Mutating an antibody Fv against UPF0235 protein ENG12_04990

Our target is UPF0235 protein ENG12_04990, from an Altiarchaeales archaeon: MKVLKCIRSRKDGVVIDILVTPDSKREGFRYDEGSGRLRVWVSEPASKGKANKAILKKFSKIFGNCEIISGKSSRRKTILIKGACIEEVVRIFRRLE

We start from this Fv, numbered sequentially along each chain, with H: marking heavy-chain residues, L: light-chain residues and no prefix the target's: VH: QVQLVQSGAEVKKPGSSVKVSCKASGGTFSNSLTSWVRQAPGQGLEWMGWISSSDGKTNYAQKFQGRVIITADESSNTAYMELNSLKSEDTAVYYCAKQPVYELSDGSYAYDETREIWGQGTMVTVSS VL: DIVLTQTPLSLPVSLGDQASISCRSSQSLEDFFGKRLLHWYLQKPGQSPKLLIYKVSDRASGVPDRFSGSGSGTDFTLKISRVEAEDLGVYFCSQIGYKLRLTFGAGTKLELK

Co-folded model of the target and the binder:
Amino acid sequence: MKVLKCIRSRKDGVVIDILVTPDSKREGFRYDEGSGRLRVWVSEPASKGKANKAILKKFSKIFGNCEIISGKSSRRKTILIKGACIEEVVRIFRRLE
Amino acid sequence: QVQLVQSGAEVKKPGSSVKVSCKASGGTFSNSLTSWVRQAPGQGLEWMGWISSSDGKTNYAQKFQGRVIITADESSNTAYMELNSLKSEDTAVYYCAKQPVYELSDGSYAYDETREIWGQGTMVTVSS
Amino acid sequence: DIVLTQTPLSLPVSLGDQASISCRSSQSLEDFFGKRLLHWYLQKPGQSPKLLIYKVSDRASGVPDRFSGSGSGTDFTLKISRVEAEDLGVYFCSQIGYKLRLTFGAGTKLELK
């Protein structure tokens, strides 16, 4: 059984705490047990909101309506998946190793 | 320990509706998706949709959109699948299945595919 | 939506044989978030389906090690190293797509010659 501490339920959807590594040669993600955050690698630079746009694009492709609600200027961000139920988000993230 | 018990077999006429129940007994789930899957005689499995226990959100397979209604009653631990405008090709065994998501005391979530539970199936026969 | 194509649809065997069942998806089951959830179910006569293999290769609780799953991309395989009588039934692959929309293969009937 995998424990996911980065995911929380809210009235308006589900929130995910992430830790972003921009400017990466390889894109991907991994649950980081030390921080309790989903580590996310993107190839885009941090500057001018490029990494934020890339993250939202990748999450929205899977979940639809997503928004960064905290940490827009930080590597530590919180993503809101609007209208999602907790079961759908936790099950999708069972793909994490 | 936890079991899903479905309502009994039904014989229906074309054009009518059927509502199959699926009750969890022997324990409770704090959060789960209840999926409905059917199987026509001699055929494969066909996903119809699911409902979330946490907020009642549904997702329906395109084939059944507009004909299927999946609901749940949290107080009785029972989910329902209603299929309208029945045709002979709707003759099938209808299964419910649950995969629970556990909320732990520290507010984290756990998921274990091996805890998936299926109901015994409900035969629905649509005869002309 | 993703289509899962199983081959063969019927697999006659003798007890003790090795069996191999293929599941091919119409699109790659890999994306930014990794591999999609590809599962295998066994349905014995008169029973509901039971999870056999999850996440491509992980055995469900109580599943003997003669069952193995493998694959990536579009091609997935379930192998039974030595078929026993209790292994007879219909095998289904399934995948969980975006928004948890499920797809099943048509099934492979493992039966005695």
């Amino acid at each position: 059984m995998k424990v996911l501490k980065c995911i929380r339920s809210r009235k308006d959807g589900v929130v995910i705490d992430i830790l972003v590594t921009p400017d990466s040669k390889r894109e991907g993600f991994r649950y980081d047990e030390g921080s309790g955050r989903l580590r996310v690698w993107v190839s885009e630079p941090a500057s001018k909101g490029k990494a934020n746009k890339a993250i939202l694009k990748k999450f929205s492709k899977i979940f639809g309506n997503c928004e960064i609600i905290s940490g827009k200027s930080s590597r530590r961000k919180t993503i809101l998946i609007k209208g999602a139920c907790i079961e759908e988000v936790v099950r999708i993230f069972r793909r994490l190793e | 320990q936890v079991q899903l018990v479905q309502s009994g077999a039904e014989v229906k006429k074309p054009g009518s509706s059927v509502k199959v129940s699926c009750k969890a007994s022997g324990g409770t789930f704090s959060n789960s998706l209840t999926s409905w899957v059917r199987q026509a005689p001699g055929q494969g499995l066909e996903w119809m949709g699911w409902i979330s226990s946490s907020d009642g959100k549904t997702n329906y397979a395109q084939k059944f959109q507009g004909r299927v209604i999946i609901t749940a009653d949290e107080s009785s631990n029972t989910a329902y699948m209603e299929l309208n405008s029945l045709k002979s090709e709707d003759t099938a065994v209808y299964y419910c299945a649950k995969q629970p998501v556990y909320e732990l005391s520290d507010g984290s979530y756990a998921y274990d595919e091996t805890r998936e539970i299926w109901g015994q199936g409900t035969m629905v026969t649509v005869s002309s | 939506d993703i289509v899962l194509t199983q081959t063969p649809l019927s697999l006659p065997v003798s007890l003790g044989d090795q069996a191999s069942i293929s599941c091919r998806s119409s699109q790659s089951l890999e994306d930014f978030f990794g591999k999609r959830l590809l599962h295998w179910y066994l349905q014995k006569p008169g029973q509901s389906p039971k999870l056999l293999i999850y996440k491509v290769s992980d055995r469900a609780s109580g599943v003997p090690d003669r069952f193995s799953g493998s694959g990536s991309g579009t091609d997935f395989t379930l192998k039974i190293s030595r078929v026993e009588a209790e292994d007879l039934g219909v095998y289904f692959c399934s995948q969980i797509g975006y928004k948890l929309r499920l797809t099943f293969g048509a099934g492979t009937k493992l039966e005695l010659k």

All the structures and outcomes here are computed rather than measured, and real binding may differ.

1. We begin with H:N31->R/H:Q99->E, and the candidate is predicted to bind far better than the starting design. In CDR-H1, H:R31 rests against I86 and E87, just as the asparagine did. In CDR-H3, the glutamine's hydrogen bond to R91 gives way to salt bridges from H:E99 to R91, R94 and R95. An acid facing this cluster of arginines is a plausible source of the gain, but the mutations come together, so we cannot divide the credit. Both are kept, and this candidate becomes the reference.

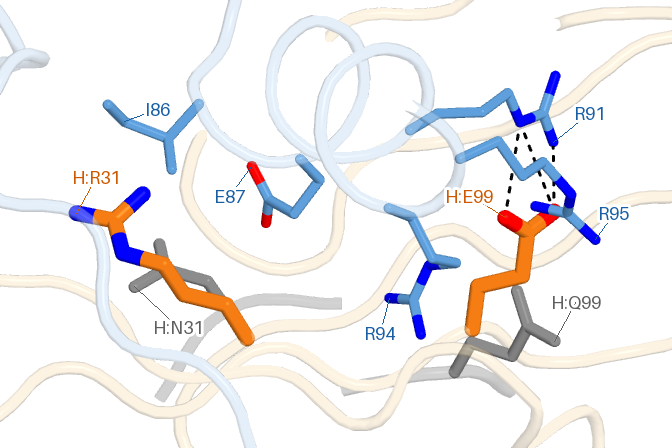
H:N31->R and H:Q99->E, with old side chains in gray, new ones in orange, and target residues I86, E87, R91, R94 and R95 in blue. The close-ups each come from a single predicted structure, whose polar contacts are dashed; only those that persist from model to model count as bonds in the text.

2. Next is H:R115->S, in CDR-H3, which is expected to help. Arginine and serine both only graze R94, so their direct contacts explain little. Elsewhere, L:L100 gains a backbone hydrogen bond to R91. One reasonable inference is that removing a positive charge eases repulsion from the target's arginines. We carry the serine forward in the new reference.

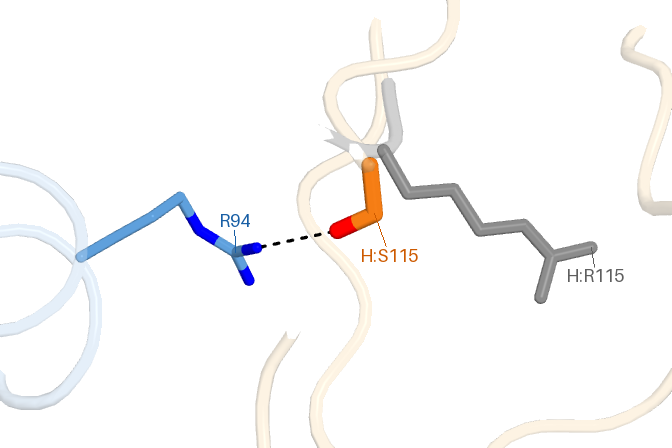
H:R115->S beside target residue R94.

3. With L:L100->A, in CDR-L3, the candidate is predicted to bind better than the reference. The leucine lay against I62, E88 and I92. Alanine gives up I62 and I92, sits against E88 and R91, and keeps the backbone hydrogen bond to R91. Meanwhile, L:Y54 and L:K55 pick up contacts with R95. Perhaps the smaller side chain lets the light chain settle more comfortably against the helix bearing E88 and R91. The alanine joins the reference.

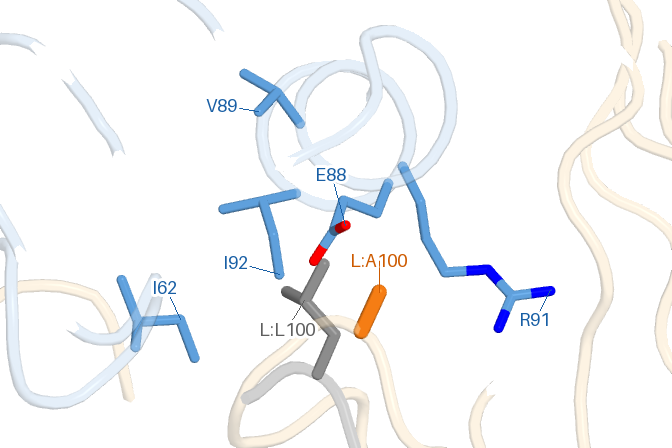
L:L100->A with target residues I62, E88, R91 and I92.

4. H:P100->R, in CDR-H3, leaves predicted binding about the same. The proline's backbone made a hydrogen bond to R94, whereas the arginine finds no lasting contact with the target. That bond appears dispensable, and the added charge may be too far from the target to matter. The reference keeps its proline.

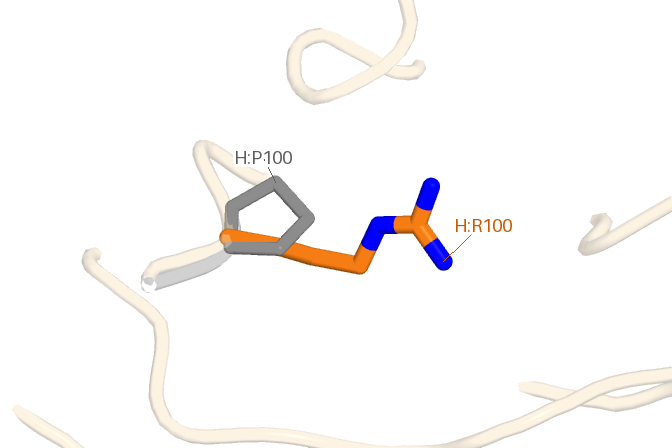
H:P100->R, with no target residue close enough to be drawn.

5. Now we pair H:Y102->T/L:F33->W, and the combination is expected neither to help nor to hurt. In CDR-H3, threonine loses the tyrosine's contact with M1. In CDR-L1, tryptophan retains the phenylalanine's hydrophobic partners F29, F59, I62 and F63, extends to K58, I92 and F93, and hydrogen-bonds to the K58 backbone. A gain at one position could be masking a loss at the other, or both could be neutral. Neither is adopted.

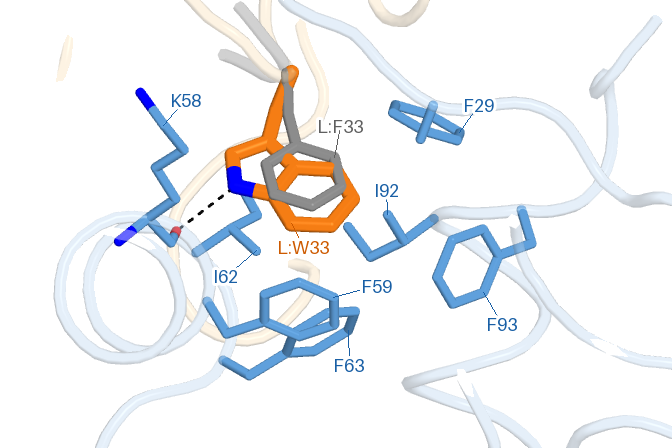
L:F33->W among target residues F29, K58, F59, I62, F63, I92 and F93.

6. For H:L33->G/H:A110->G, the prediction is far worse binding. The leucine in CDR-H1 lay against E87 and R91, and the alanine in CDR-H3 against M1. The glycines merely brush the target, H:G33 at E87 and H:G110 at M1, K2 and V3. Glycine removes side-chain packing and makes a backbone more flexible, and either effect could be costly. We cannot tell which position matters more, and we discard both mutations.

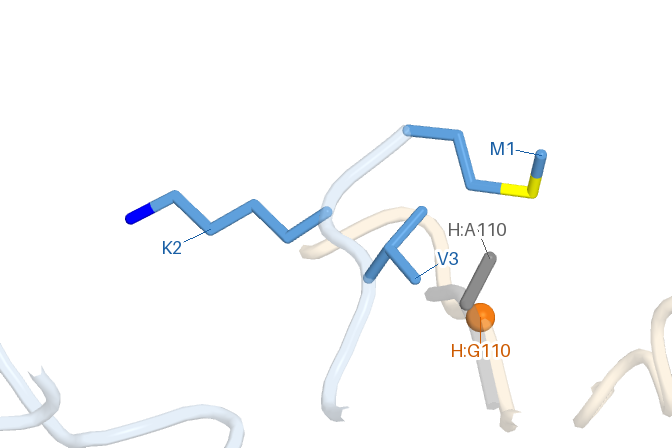
H:A110->G next to target residues M1, K2 and V3.

7. Turning to H:Y109->F, in CDR-H3, we see essentially no change in predicted binding. Phenylalanine preserves both the backbone-to-backbone hydrogen bond with L4, on a target strand, and the packing against I7 and I86. These contacts use the main chain and the ring, which suggests that the hydroxyl contributes little. The reference stays as it is.

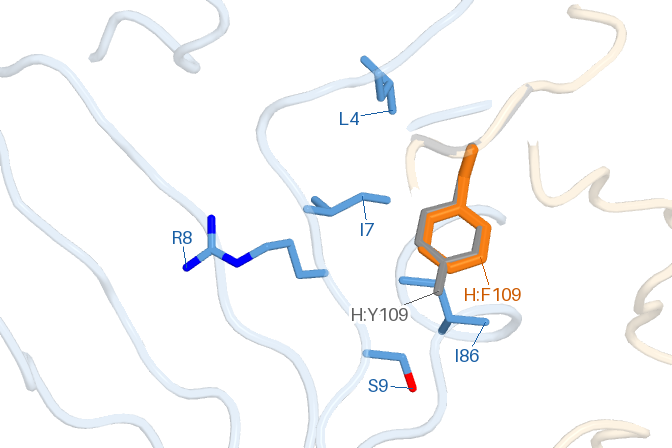
H:Y109->F with target residues L4, I7 and I86.

8. The candidate carrying L:F32->Y, in CDR-L1, is predicted to bind about as well as the reference. The ring still lies against E27, G28, F29 and K58, but loses V40, while the tyrosine forms hydrogen bonds to the backbone of G28 and W41. A hydroxyl must shed water to make such bonds, which may be why they bring no net benefit. We stay with phenylalanine.

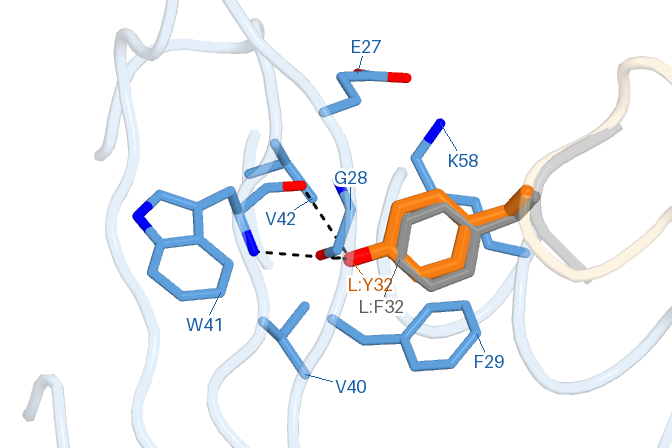
L:F32->Y with target residues E27, G28, F29, V40, W41 and K58.

9. L:F33->S is expected to have little effect on the stability of the complex. This CDR-L1 serine keeps F29, lets go of F59, I62 and F63, and makes a hydrogen bond to R95. Elsewhere, H:E116 gains a salt bridge with R94, so polar contacts may make up for the lost hydrophobic ones. Together with the tryptophan in candidate 5, this suggests a position that tolerates very different sizes. The serine is not carried forward.

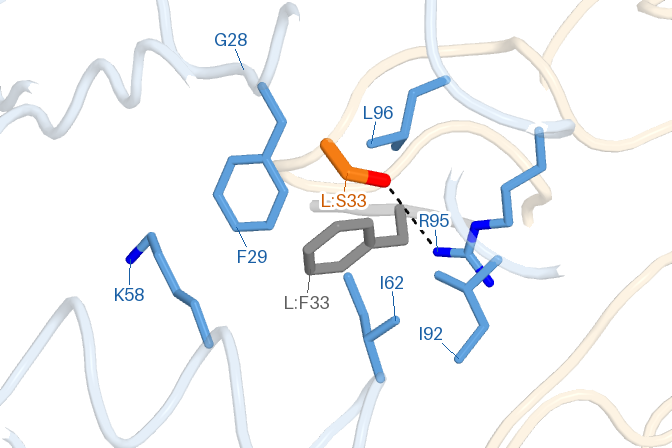
L:F33->S with target residues F29, I62 and R95.

10. Back in CDR-H1, H:L33->F is predicted to destabilize the complex. The ring keeps the leucine's contacts with E87 and R91 and adds C85 and E88, while across the interface L:Y54 and L:K55 lose hold of R95. A bulkier group against this helix may shift how the whole Fv sits. Leucine remains in the reference and looks like a good fit, although the glycine we saw here was never tried alone.

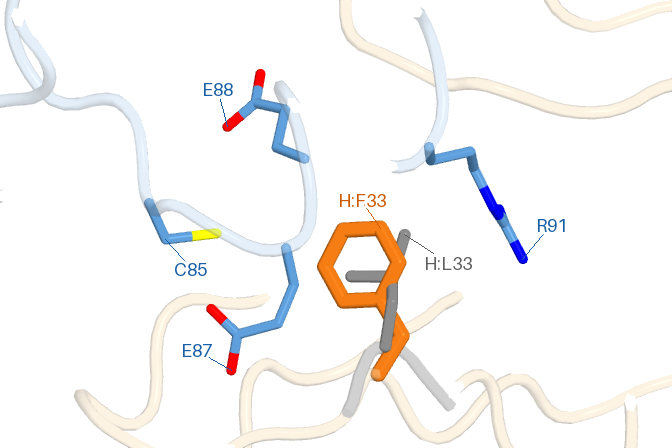
H:L33->F against target residues C85, E87, E88 and R91.

11. Moving to CDR-H2, H:S53->N makes no appreciable difference to predicted binding. The serine hydrogen-bonded to E87, and the asparagine only skims it. Because H:S52 and H:S54 also bond to that glutamate, this one partner may be expendable. A new salt bridge from L:R36 to E97 could also compensate. We keep the serine.

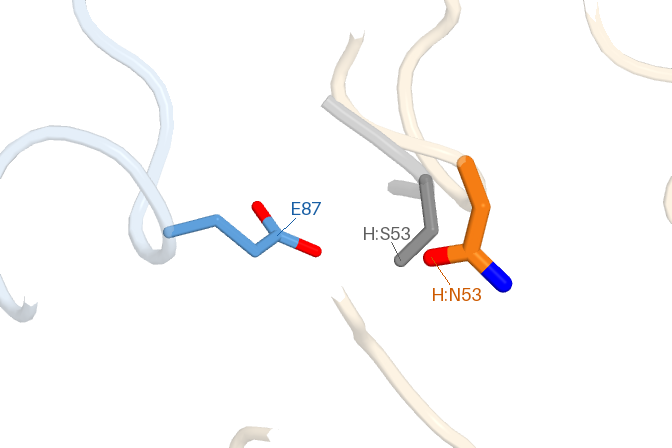
H:S53->N near target residue E87.

12. With L:L102->E, in CDR-L3, we expect binding to stay much as it is. Glutamate lies against R91 as the leucine did and adds a salt bridge to it, while L:Y54 and L:K55 lose their contacts with R95. R91 already pairs with H:E99 in the reference, so another acid may have little to offer. The mutation is set aside.

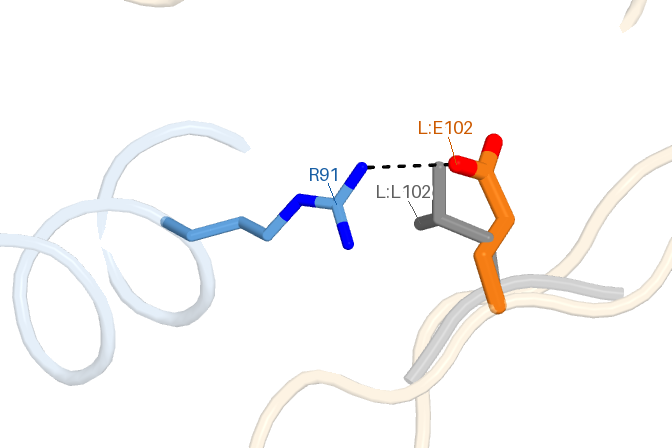
L:L102->E beside target residue R91.

13. H:S32->D, in CDR-H1, is predicted to be neutral. Both side chains are at the fringe of E87, and no other contact changes. We might worry about placing an acid near a glutamate, but the approach is probably too loose for much repulsion. The reference is unchanged.

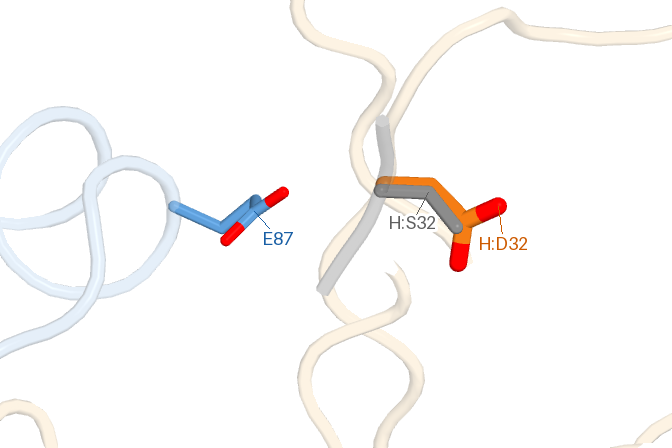
H:S32->D near target residue E87.

14. The mutation H:S52->F, in CDR-H2, is expected to hurt a great deal. Serine sat against C85 and hydrogen-bonded to E87. Phenylalanine touches both but has no side-chain donor for the carboxylate, and the salt bridge from H:K57 to E88 disappears too. A large nonpolar ring likely crowds this polar spot and covers E87 without satisfying it. We retain the serine.

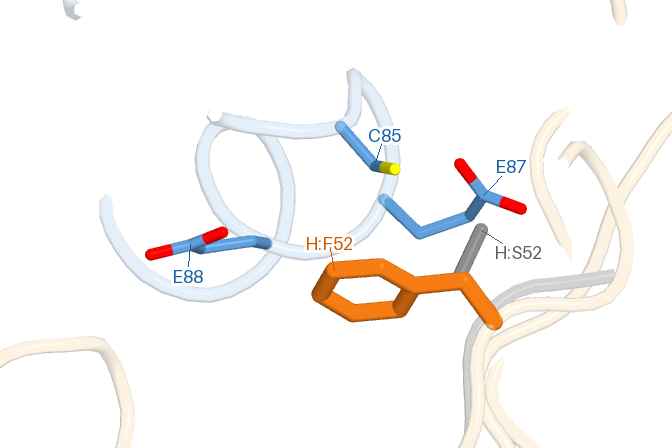
H:S52->F with target residues C85, E87 and E88.

15. Also in CDR-H2, H:K57->Y is predicted to bind neither better nor worse. The lysine had a hydrogen bond to the G83 backbone and a salt bridge with E88. Tyrosine instead lies along the loop of G83, A84 and C85, and L:K99 takes over the pairing with E88. The exchange seems even, which hints that losing the H:K57 salt bridge was not the main trouble in candidate 14. Lysine stays in the reference.

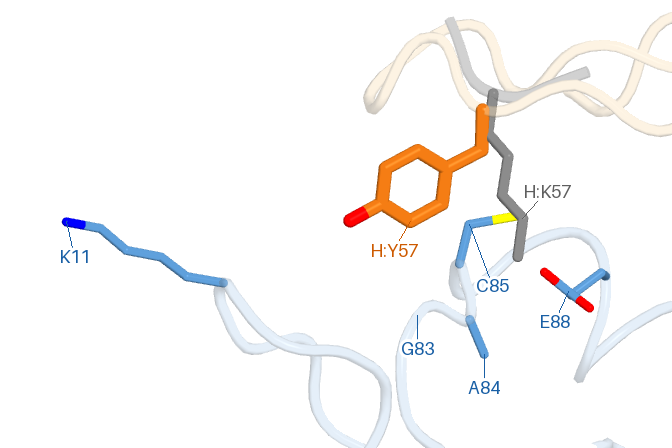
H:K57->Y with target residues G83, A84, C85 and E88.

16. For H:E113->D, in CDR-H3, predicted binding is about level with the reference. The glutamate touched K2 and made a backbone hydrogen bond to R95, but sat close to the like-charged E97. The shorter aspartate keeps those contacts, avoids E97, and adds a salt bridge with K2 and packing on R95. This looks favorable, and the contacts do not explain the lack of a gain. We leave the glutamate in place.

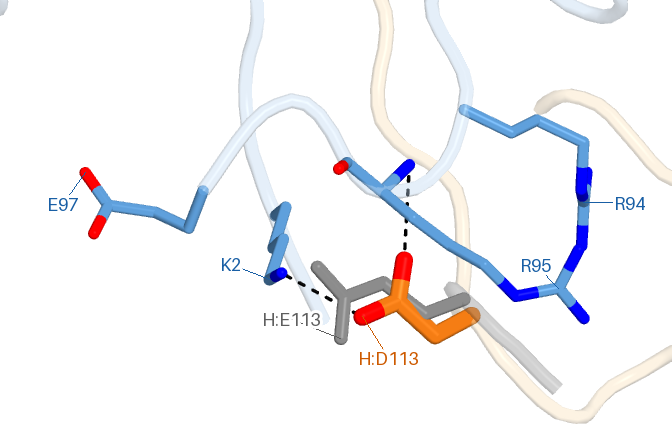
H:E113->D with target residues K2, R95 and E97.

The best design overall is candidate 3, which carries H:N31->R/H:Q99->E/H:R115->S/L:L100->A. It is predicted to bind far better than the starting design, and its interface is modelled with confidence: VH: QVQLVQSGAEVKKPGSSVKVSCKASGGTFSRSLTSWVRQAPGQGLEWMGWISSSDGKTNYAQKFQGRVIITADESSNTAYMELNSLKSEDTAVYYCAKEPVYELSDGSYAYDETSEIWGQGTMVTVSS VL: DIVLTQTPLSLPVSLGDQASISCRSSQSLEDFFGKRLLHWYLQKPGQSPKLLIYKVSDRASGVPDRFSGSGSGTDFTLKISRVEAEDLGVYFCSQIGYKARLTFGAGTKLELK

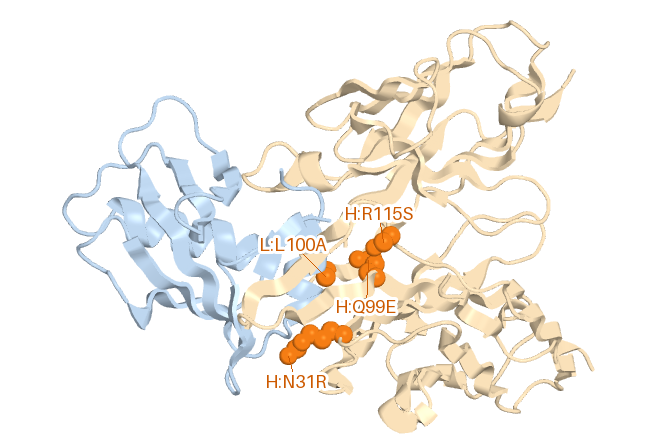
The whole final complex, with the target in pale blue, the binder in pale orange, and the side chains that differ from the start as orange spheres.

So what does this target want? The interface centers on the helix running from I86 to R94, which is acidic at one end and basic at the other. At the basic end, the predictions favor an acid at H:99, paired with R91 and introduced together with H:R31, and serine over arginine at H:115, which hydrogen-bonds to R94 in the final model. A further acid at L:102 brings no predicted gain.

At the acidic end, E87 takes hydrogen bonds from H:S52, H:S53 and H:S54, and the predictions strongly favor the small, polar H:S52 over an aromatic ring, while H:53 is more forgiving. Along the helix, they favor a medium aliphatic side chain, leucine, at H:33 and a small one, alanine, at L:100.

On the flanks, H:Y109 and H:Y111 pair their backbones with the target's N-terminal strand at L4 and K2, and L:F32 and L:F33 cover the patch around F29. Either tyrosine or phenylalanine serves at H:109 and L:32, and even serine is tolerated at L:33.

The predictions argue against bulky rings at H:33 or H:52, and against glycines at H:33 and H:110 together. Above all, they favor matching charge and size along the central helix over simply adding contacts.